# Shaping a nanobody against a DUF551 domain-containing protein

The starting design is a nanobody that sits on its target, a DUF551 domain-containing protein, mainly through the binding loops CDR1 and CDR2. All structures and binding effects described here are computed, and confirming them would take experiments.

Target sequence: MNKFLANASAEVLELLDEVADEMVSLFSLSEAEAVARINAQWPEQKFLEDSDIVLHEDAYYWALFIYYDGEVPDWAPSADRSSWVPAPKPEAGTEYWTLG

Starting nanobody: QVQLQESGGGLVQPGSSLRLSCAASGFTFTFYFMHWVRQAPGKGPEWVSIISPQGQRTNYATSVKGRFSISRDNPSKTLYLQMNSLRPEDSAVYYCARADRIGESSPEPPSDEDYRGQGTQVTVSS

Modelled complex:
Amino acid sequence: MNKFLANASAEVLELLDEVADEMVSLFSLSEAEAVARINAQWPEQKFLEDSDIVLHEDAYYWALFIYYDGEVPDWAPSADRSSWVPAPKPEAGTEYWTLG
Amino acid sequence: QVQLQESGGGLVQPGSSLRLSCAASGFTFTFYFMHWVRQAPGKGPEWVSIISPQGQRTNYATSVKGRFSISRDNPSKTLYLQMNSLRPEDSAVYYCARADRIGESSPEPPSDEDYRGQGTQVTVSS
């Protein structure tokens, strides 16, 4: 089973690895949970139509976008995120948990 | 090219329910907040509801809160509006609309009409 469910180019998949690493660092997640959150956001999504948009943003941007379900009031690294509500952890046993 | 096609409207009596659907194509559905907007004859557009890319966050205009429910099915690229306890003042053309930009979540009608469908008519007659 592939680590990421997205149907994407090698370049996009490398970015998704970086996004997972950023989520682990920023939000103190396990790698398995970070990967599951990416897979829950973009399950089997084709990125060929929007690959330029995906690749024009960095791993920090996508880490916040995915973790907060698109609701990012302040993109500054110094932002106080204590009042922000993260997306719920993907349900255990779903196909999103490709790393166990 | 962004395409949104609404369906499910009709003529119903007060107190009835309807479920609107919106089929999306031509963009990555899961990148965007999605909206429902309605427009009655002689009035400007009225924002109705918004839903986040994963569907975890929703919001509603005060006039419909508690009666309407927005949802999305990301695998099928479909947006829904469940409308319960319909009233004559809910009569309007209902449009689904994509947010103007990724990450845009303002509870107001998106400004770019290229990112909305042709609409579906809902008529609630007493």

Numbering runs sequentially along each chain, not by an antibody scheme. In CDR1, Thr28 hydrogen-bonds to target Asp50, and Phe31 nestles among target residues including Trp42, Val54 and Trp62. CDR2 gathers around Asp69 in a target loop, while Ile102 of CDR3 rests on target Phe65 in a helix. Each trial mutates the baseline, the best nanobody so far, and is compared with it.

## 1. Position 28

What does asparagine in place of Thr28 do?

Result: The modelled interface improves, and Asn28 enters the baseline. Threonine touches target Gln45 and hydrogen-bonds to Asp50, whereas asparagine lies against target Leu48. Binder Phe31 also loses contact with Asp50, so the contacts offer no obvious reason for the gain.

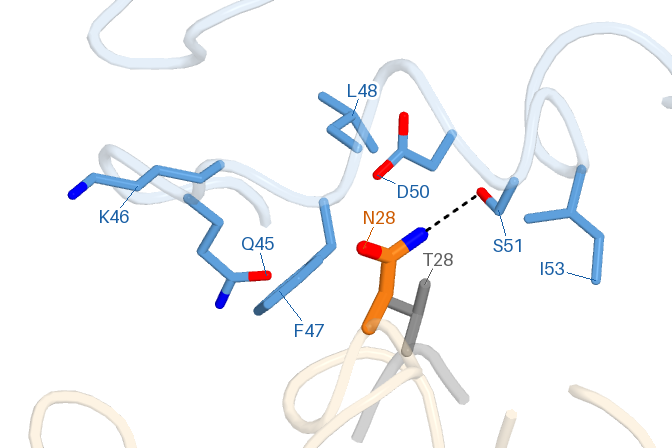
Asparagine (orange) in place of Thr28 (gray), with target residues including Gln45, Leu48 and Asp50 in blue. Only one of the repeated predictions is pictured each time, with dashes for its possible hydrogen bonds; some don't hold up in repeat predictions, and the text doesn't count them.

## 2. Positions 31 and 103

What follows from arginine in place of Phe31 and tyrosine in place of Gly103?

Result: Computed binding goes down sharply, and no reliable binding arrangement emerges. In the baseline, Phe31 contacts target Trp42 and Trp62, while Gly103 grazes target Tyr61 and Phe65. Burying a charge or crowding the helix could be responsible.

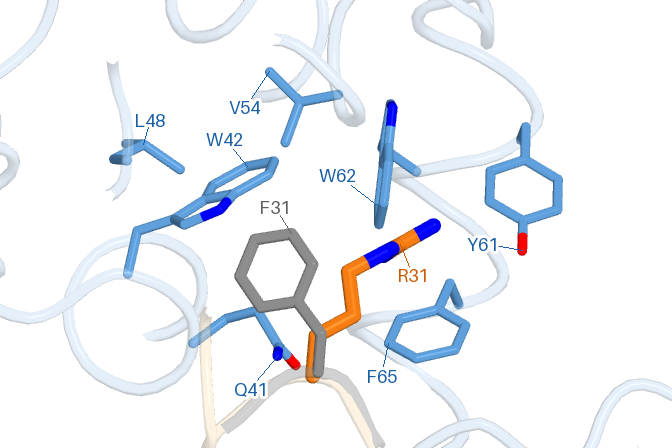
Arginine in place of Phe31, overlaid on the baseline pose near target Trp42 and Trp62.

## 3. Positions 28 and 55

How does the design fare with aspartate in place of Asn28 and arginine in place of Gly55?

Result: The modelled interaction gets far weaker, leaving the nanobody's placement uncertain. Baseline Asn28 touches target Leu48, and Gly55 skims target Asp69. Arginine might seem to suit that acidic neighbour, but CDR2 may need glycine's flexibility. Neither mutation can be blamed alone.

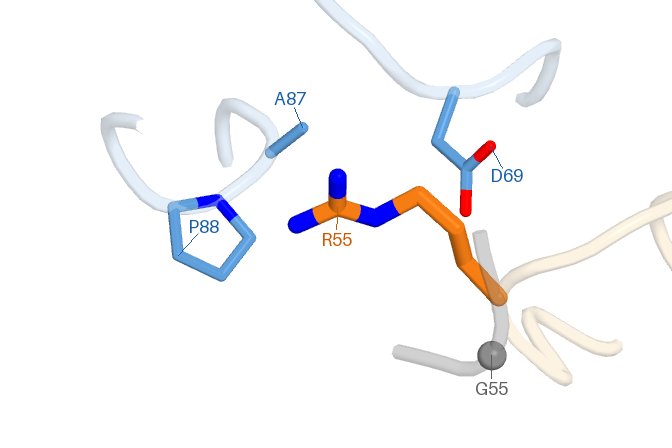
Arginine in place of Gly55, near target Asp69, Ala87 and Pro88.

## 4. Position 31

What happens with tyrosine in place of Phe31?

Result: This mutation is expected to reduce affinity greatly, and the complex cannot be modelled with confidence. Tyrosine adds only a hydroxyl to the ring that meets target Trp42 and Trp62, suggesting little tolerance there for extra size or polarity.

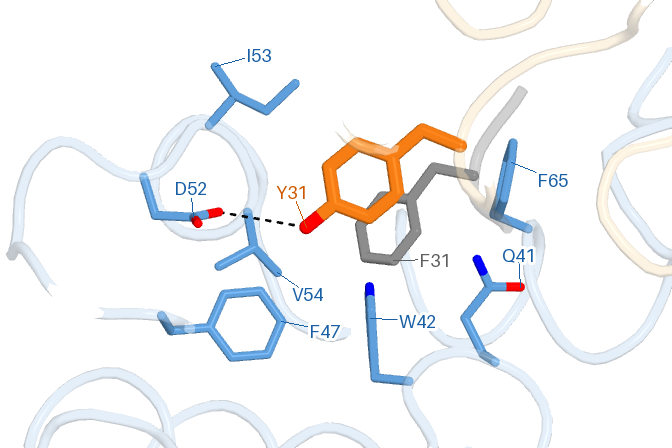
Tyrosine in place of Phe31, near target Trp42, Phe47 and Val54.

## 5. Positions 28 and 56

What comes of isoleucine in place of Asn28 and tyrosine in place of Gln56?

Result: Computed binding goes up, and both mutations are kept. Position 28 shifts from target Leu48 to Gln45. Tyr56 retains glutamine's backbone hydrogen bond to target Asp69 and its contact with Pro88, and adds Ala87. A broad ring plausibly suits this nonpolar stretch of loop, though its share of the gain is unknown.

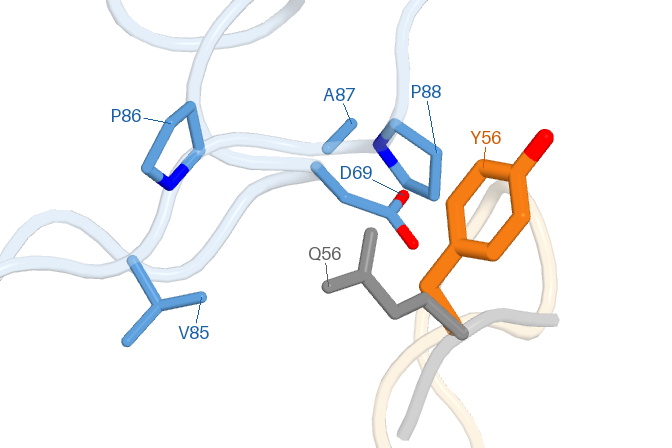
Tyrosine in place of Gln56, near target Asp69, Ala87 and Pro88.

## 6. Position 57

What is the effect of lysine in place of Arg57?

Result: The modelled interaction gets stronger, so Lys57 carries forward. Arginine hydrogen-bonds to the backbone of target Val85. Lysine keeps that bond, adds another to the backbone of target Tyr68 and forms a salt bridge with Glu71. These extra links probably account for the gain.

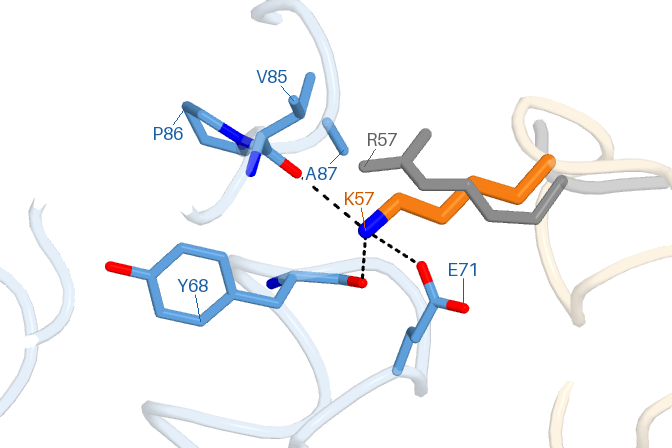
Lysine in place of Arg57, near target Tyr68, Glu71 and Val85.

## 7. Positions 33 and 52

What do methionine in place of Phe33 and glycine in place of Ser52 do together?

Result: The modelled interface deteriorates badly. Methionine keeps the ring's contact with target Gly70 but loses Glu71, and glycine gives up serine's hydrogen bond to target Asp69. Either loss could matter, and new contacts from binder Lys57 do not compensate.

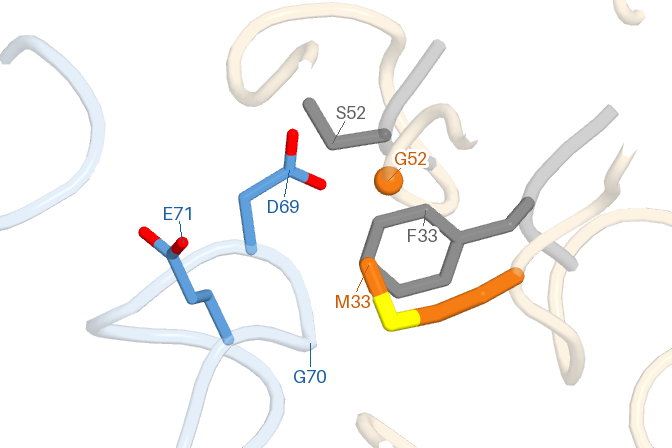
Methionine in place of Phe33 and glycine in place of Ser52, near target Asp69, Gly70 and Glu71.

## 8. Positions 28 and 57

What follows from leucine in place of Ile28 and arginine in place of Lys57?

Result: The pair is expected to enhance affinity and joins the baseline. Where Ile28 only brushes target Phe47, leucine settles against both Phe47 and Asp50. Arginine now makes the same hydrogen bonds and salt bridge as lysine. The visible gain in contact is at position 28, but the two effects are not separated.

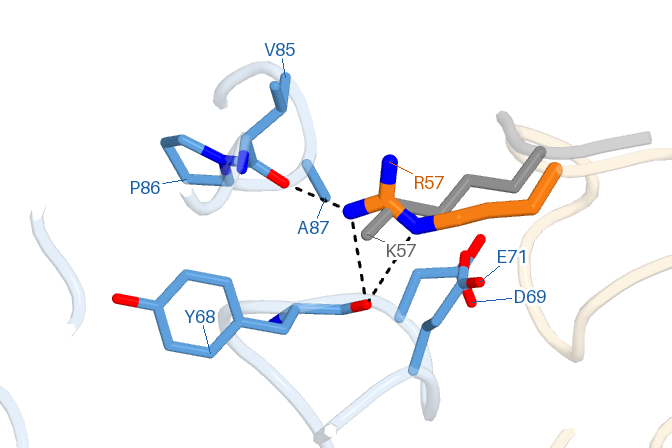
Arginine in place of Lys57, near target Tyr68, Glu71 and Val85.

## 9. Position 53

How does methionine in place of Pro53 fare?

Result: Computed binding goes down steeply. Both residues contact target Phe65 and Asp69, although binder Ile102 loses target Trp62. The contacts explain little; proline's rigid ring may help hold CDR2 in shape.

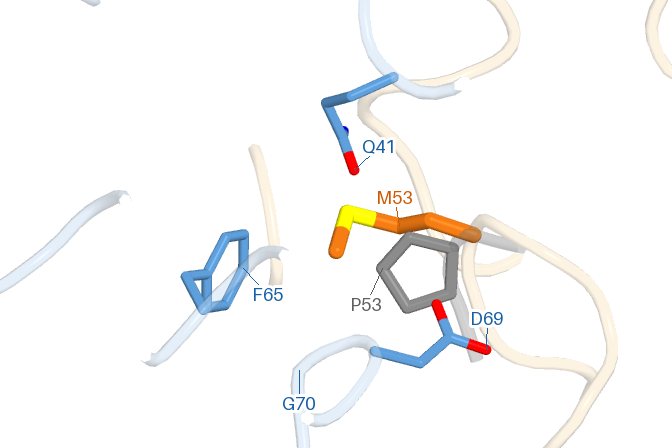
Methionine in place of Pro53, near target Phe65 and Asp69.

## 10. Positions 27 and 56

What happens with leucine in place of Phe27 and alanine in place of Tyr56?

Result: The modelled interaction gets much weaker. Position 27 loses its faint contact with target Asp50, and neighbouring binder Leu28 leaves target Phe47. Alanine preserves the backbone bond to target Asp69 but misses Ala87. Poorer packing in either loop could contribute.

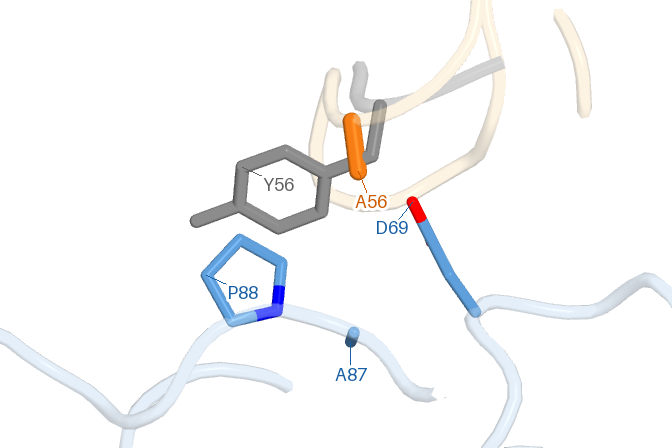
Alanine in place of Tyr56, near target Asp69, Ala87 and Pro88.

## 11. Position 56

What does phenylalanine in place of Tyr56 do?

Result: Computed binding is essentially unchanged, and the baseline keeps tyrosine. Both residues contact target Asp69, Ala87 and Pro88 and make the same backbone bond, so the hydroxyl appears dispensable.

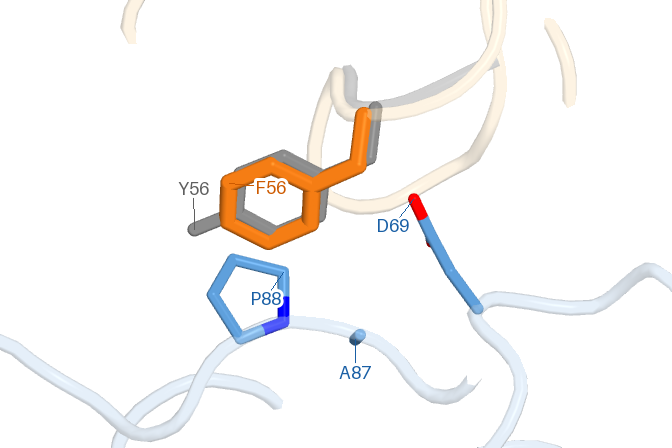
Phenylalanine in place of Tyr56, near target Asp69, Ala87 and Pro88.

## 12. Position 102

What comes of phenylalanine in place of Ile102 in CDR3?

Result: The modelled interface deteriorates. The ring still meets target Ile53 and Trp62 but trades Phe65 for Val54. Since both side chains are hydrophobic, shape probably makes the difference.

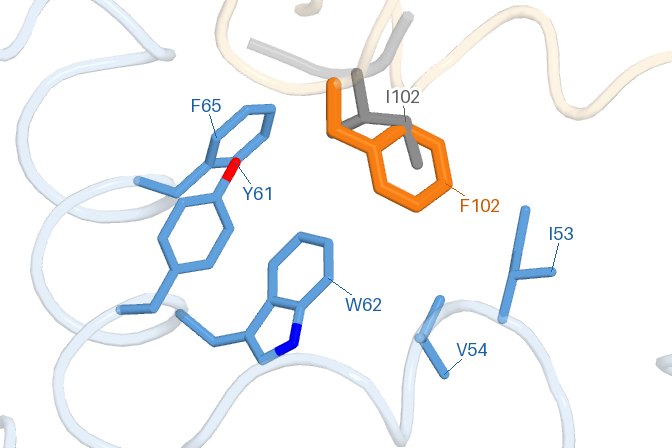
Phenylalanine in place of Ile102, near target Ile53, Val54, Trp62 and Phe65.

## 13. Position 52

What is the effect of valine in place of Ser52?

Result: Valine is expected to reduce affinity severely, and no dependable pose is found. Its side chain cannot replace serine's hydrogen bond to target Asp69, and its branches may crowd that carboxylate.

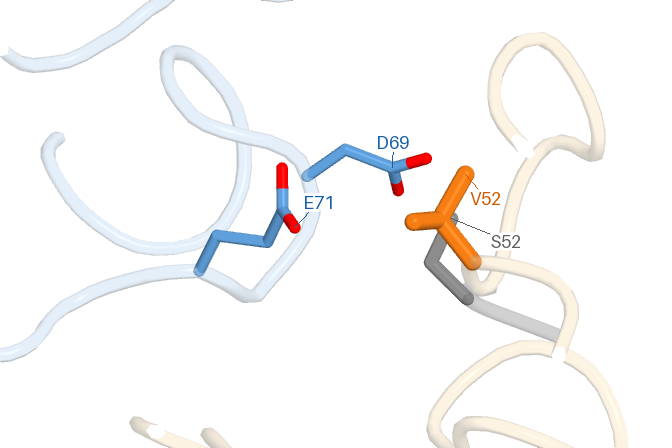
Valine in place of Ser52, near target Asp69 and Glu71.

## 14. Position 56

How does leucine in place of Tyr56 fare?

Result: Computed binding goes down a long way. The backbone bond to target Asp69 survives, but packing against Ala87 and Pro88 disappears. Given that phenylalanine is tolerated, this patch seems to call for a flat ring, beyond mere hydrophobicity.

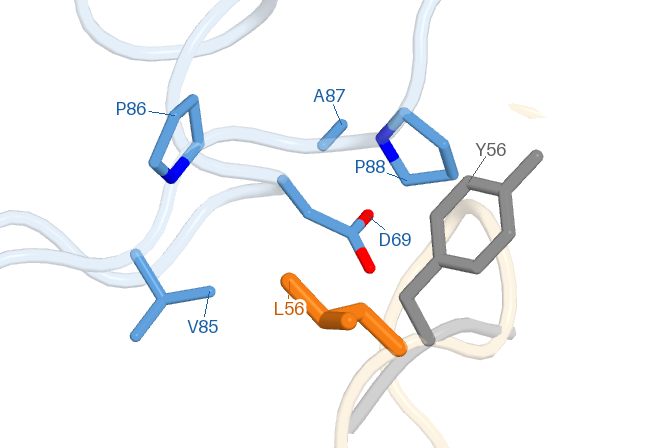
Leucine in place of Tyr56, near target Asp69, Ala87 and Pro88.

## 15. Positions 33 and 53

What do tryptophan in place of Phe33 and asparagine in place of Pro53 do together?

Result: The modelled interface deteriorates greatly. Tryptophan keeps target Gly70, adds Glu71 and hydrogen-bonds to the Asp69 backbone. Asparagine, however, loses proline's contact with target Phe65, and CDR1 loses links to target Gln41. Removing proline may outweigh the new contacts, though tryptophan could also be at fault.

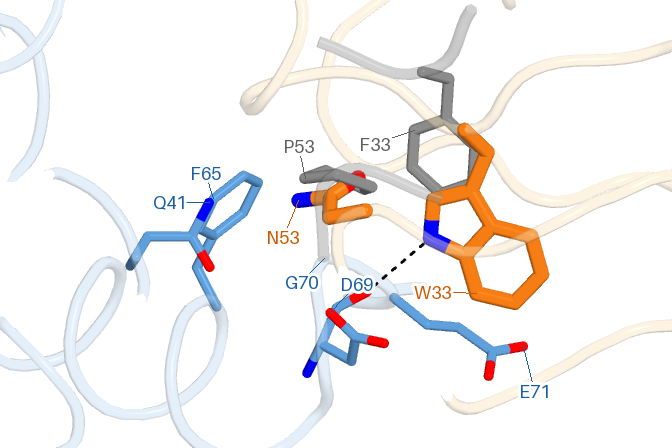
Tryptophan in place of Phe33 and asparagine in place of Pro53, near target Phe65, Asp69 and Glu71.

## 16. Position 52

What happens with asparagine in place of Ser52?

Result: The modelled interaction gets far weaker, with no trustworthy placement on the target. Asparagine can donate hydrogen bonds, so polarity alone seems insufficient. Serine's small hydroxyl probably meets target Asp69 in a geometry the larger amide cannot match.

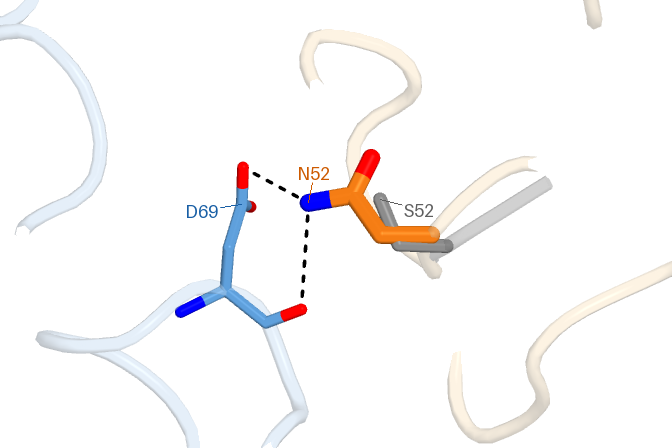
Asparagine in place of Ser52, near target Asp69.

## 17. Position 28

What does valine in place of Leu28 do?

Result: Computed binding goes down. Valine touches target Gln45 instead of Phe47 and Asp50, perhaps because it lacks leucine's reach. Binder Thr30 and Phe31 pick up contacts, but these do not offset the change.

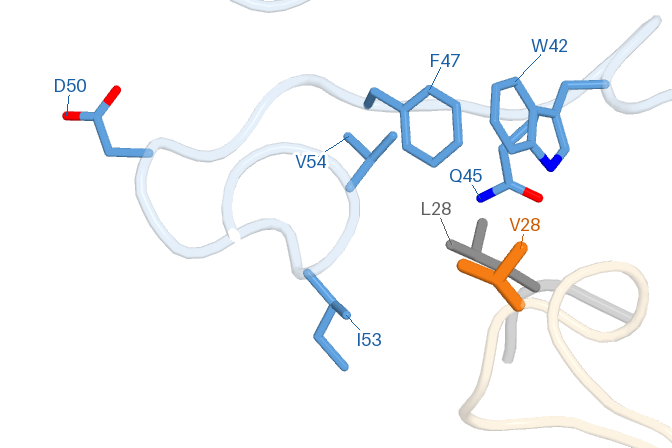
Valine in place of Leu28, near target Gln45, Phe47 and Asp50.

## 18. Position 28

What follows from lysine in place of Leu28?

Result: Lysine is expected to reduce affinity substantially. It leaves target Phe47 and Asp50 for Gln45, a hydrogen bond to the Lys46 backbone and a salt bridge with target Asp52. Such polar links compete with water and may be worth less than leucine's packing.

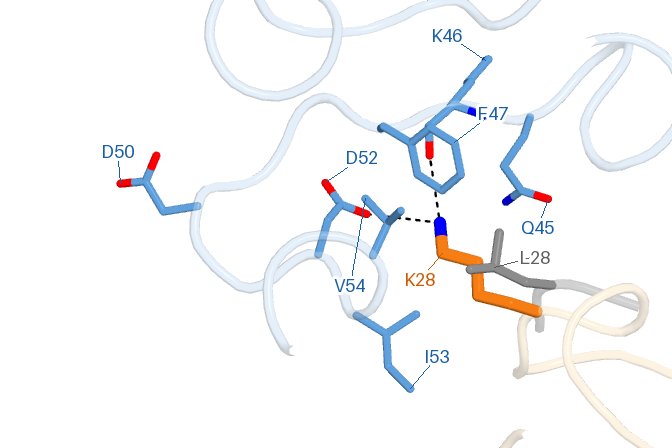
Lysine in place of Leu28, near target Lys46, Phe47 and Asp52.

## 19. Position 103

What is the effect of isoleucine in place of Gly103?

Result: The modelled interface deteriorates sharply. Glycine only grazes target Tyr61 and Phe65, while isoleucine presses against both and reaches Trp75. Added contact does not explain the loss; CDR3 may need glycine's small size or backbone freedom.

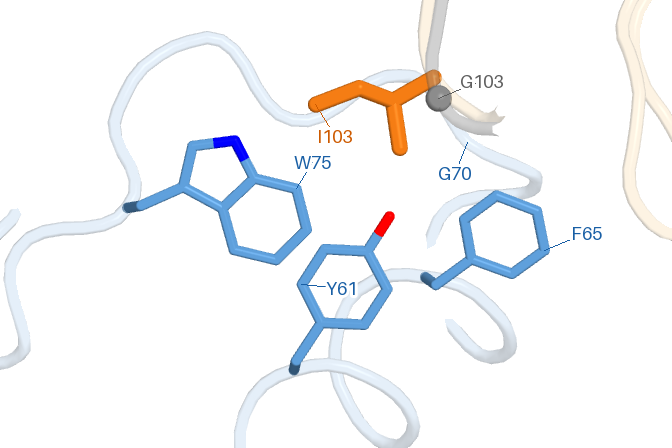
Isoleucine in place of Gly103, near target Tyr61, Phe65 and Trp75.

## What this target wants from a binder

The best design is the baseline from trial 8, with far stronger predicted binding than the start. It carries leucine in place of Thr28 and tyrosine in place of Gln56, with position 57 back to arginine.

Final nanobody: QVQLQESGGGLVQPGSSLRLSCAASGFLFTFYFMHWVRQAPGKGPEWVSIISPQGYRTNYATSVKGRFSISRDNPSKTLYLQMNSLRPEDSAVYYCARADRIGESSPEPPSDEDYRGQGTQVTVSS

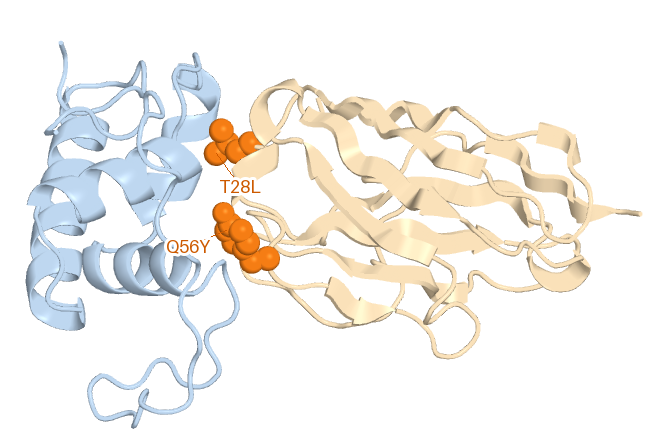
The final complex, with the target pale blue, the binder pale orange and side chains that differ from the start as orange spheres.

Against the target's hydrophobic surface, the predictions favor closely fitted nonpolar side chains: leucine at 28 beside target Phe47, phenylalanine at 31 against Trp42 and Trp62, and isoleucine at 102 against Ile53, Trp62 and Phe65.

Around target Asp69, they favor serine at 52, proline at 53 and backbone hydrogen bonds from binder residues 54 to 56. An aromatic ring at 56 covers target Ala87 and Pro88, while arginine or lysine at 57 can pair with target Glu71. Binder Phe27, Phe33 and Gly55 are reasonable to retain, though each is changed only alongside another mutation.

The predictions disfavor added polarity at 31, lysine or valine for leucine at 28, loss of the ring at 56, replacement of Ser52 or Pro53, and extra bulk at 102 or 103. On this target, an added contact does not by itself mean stronger computed binding.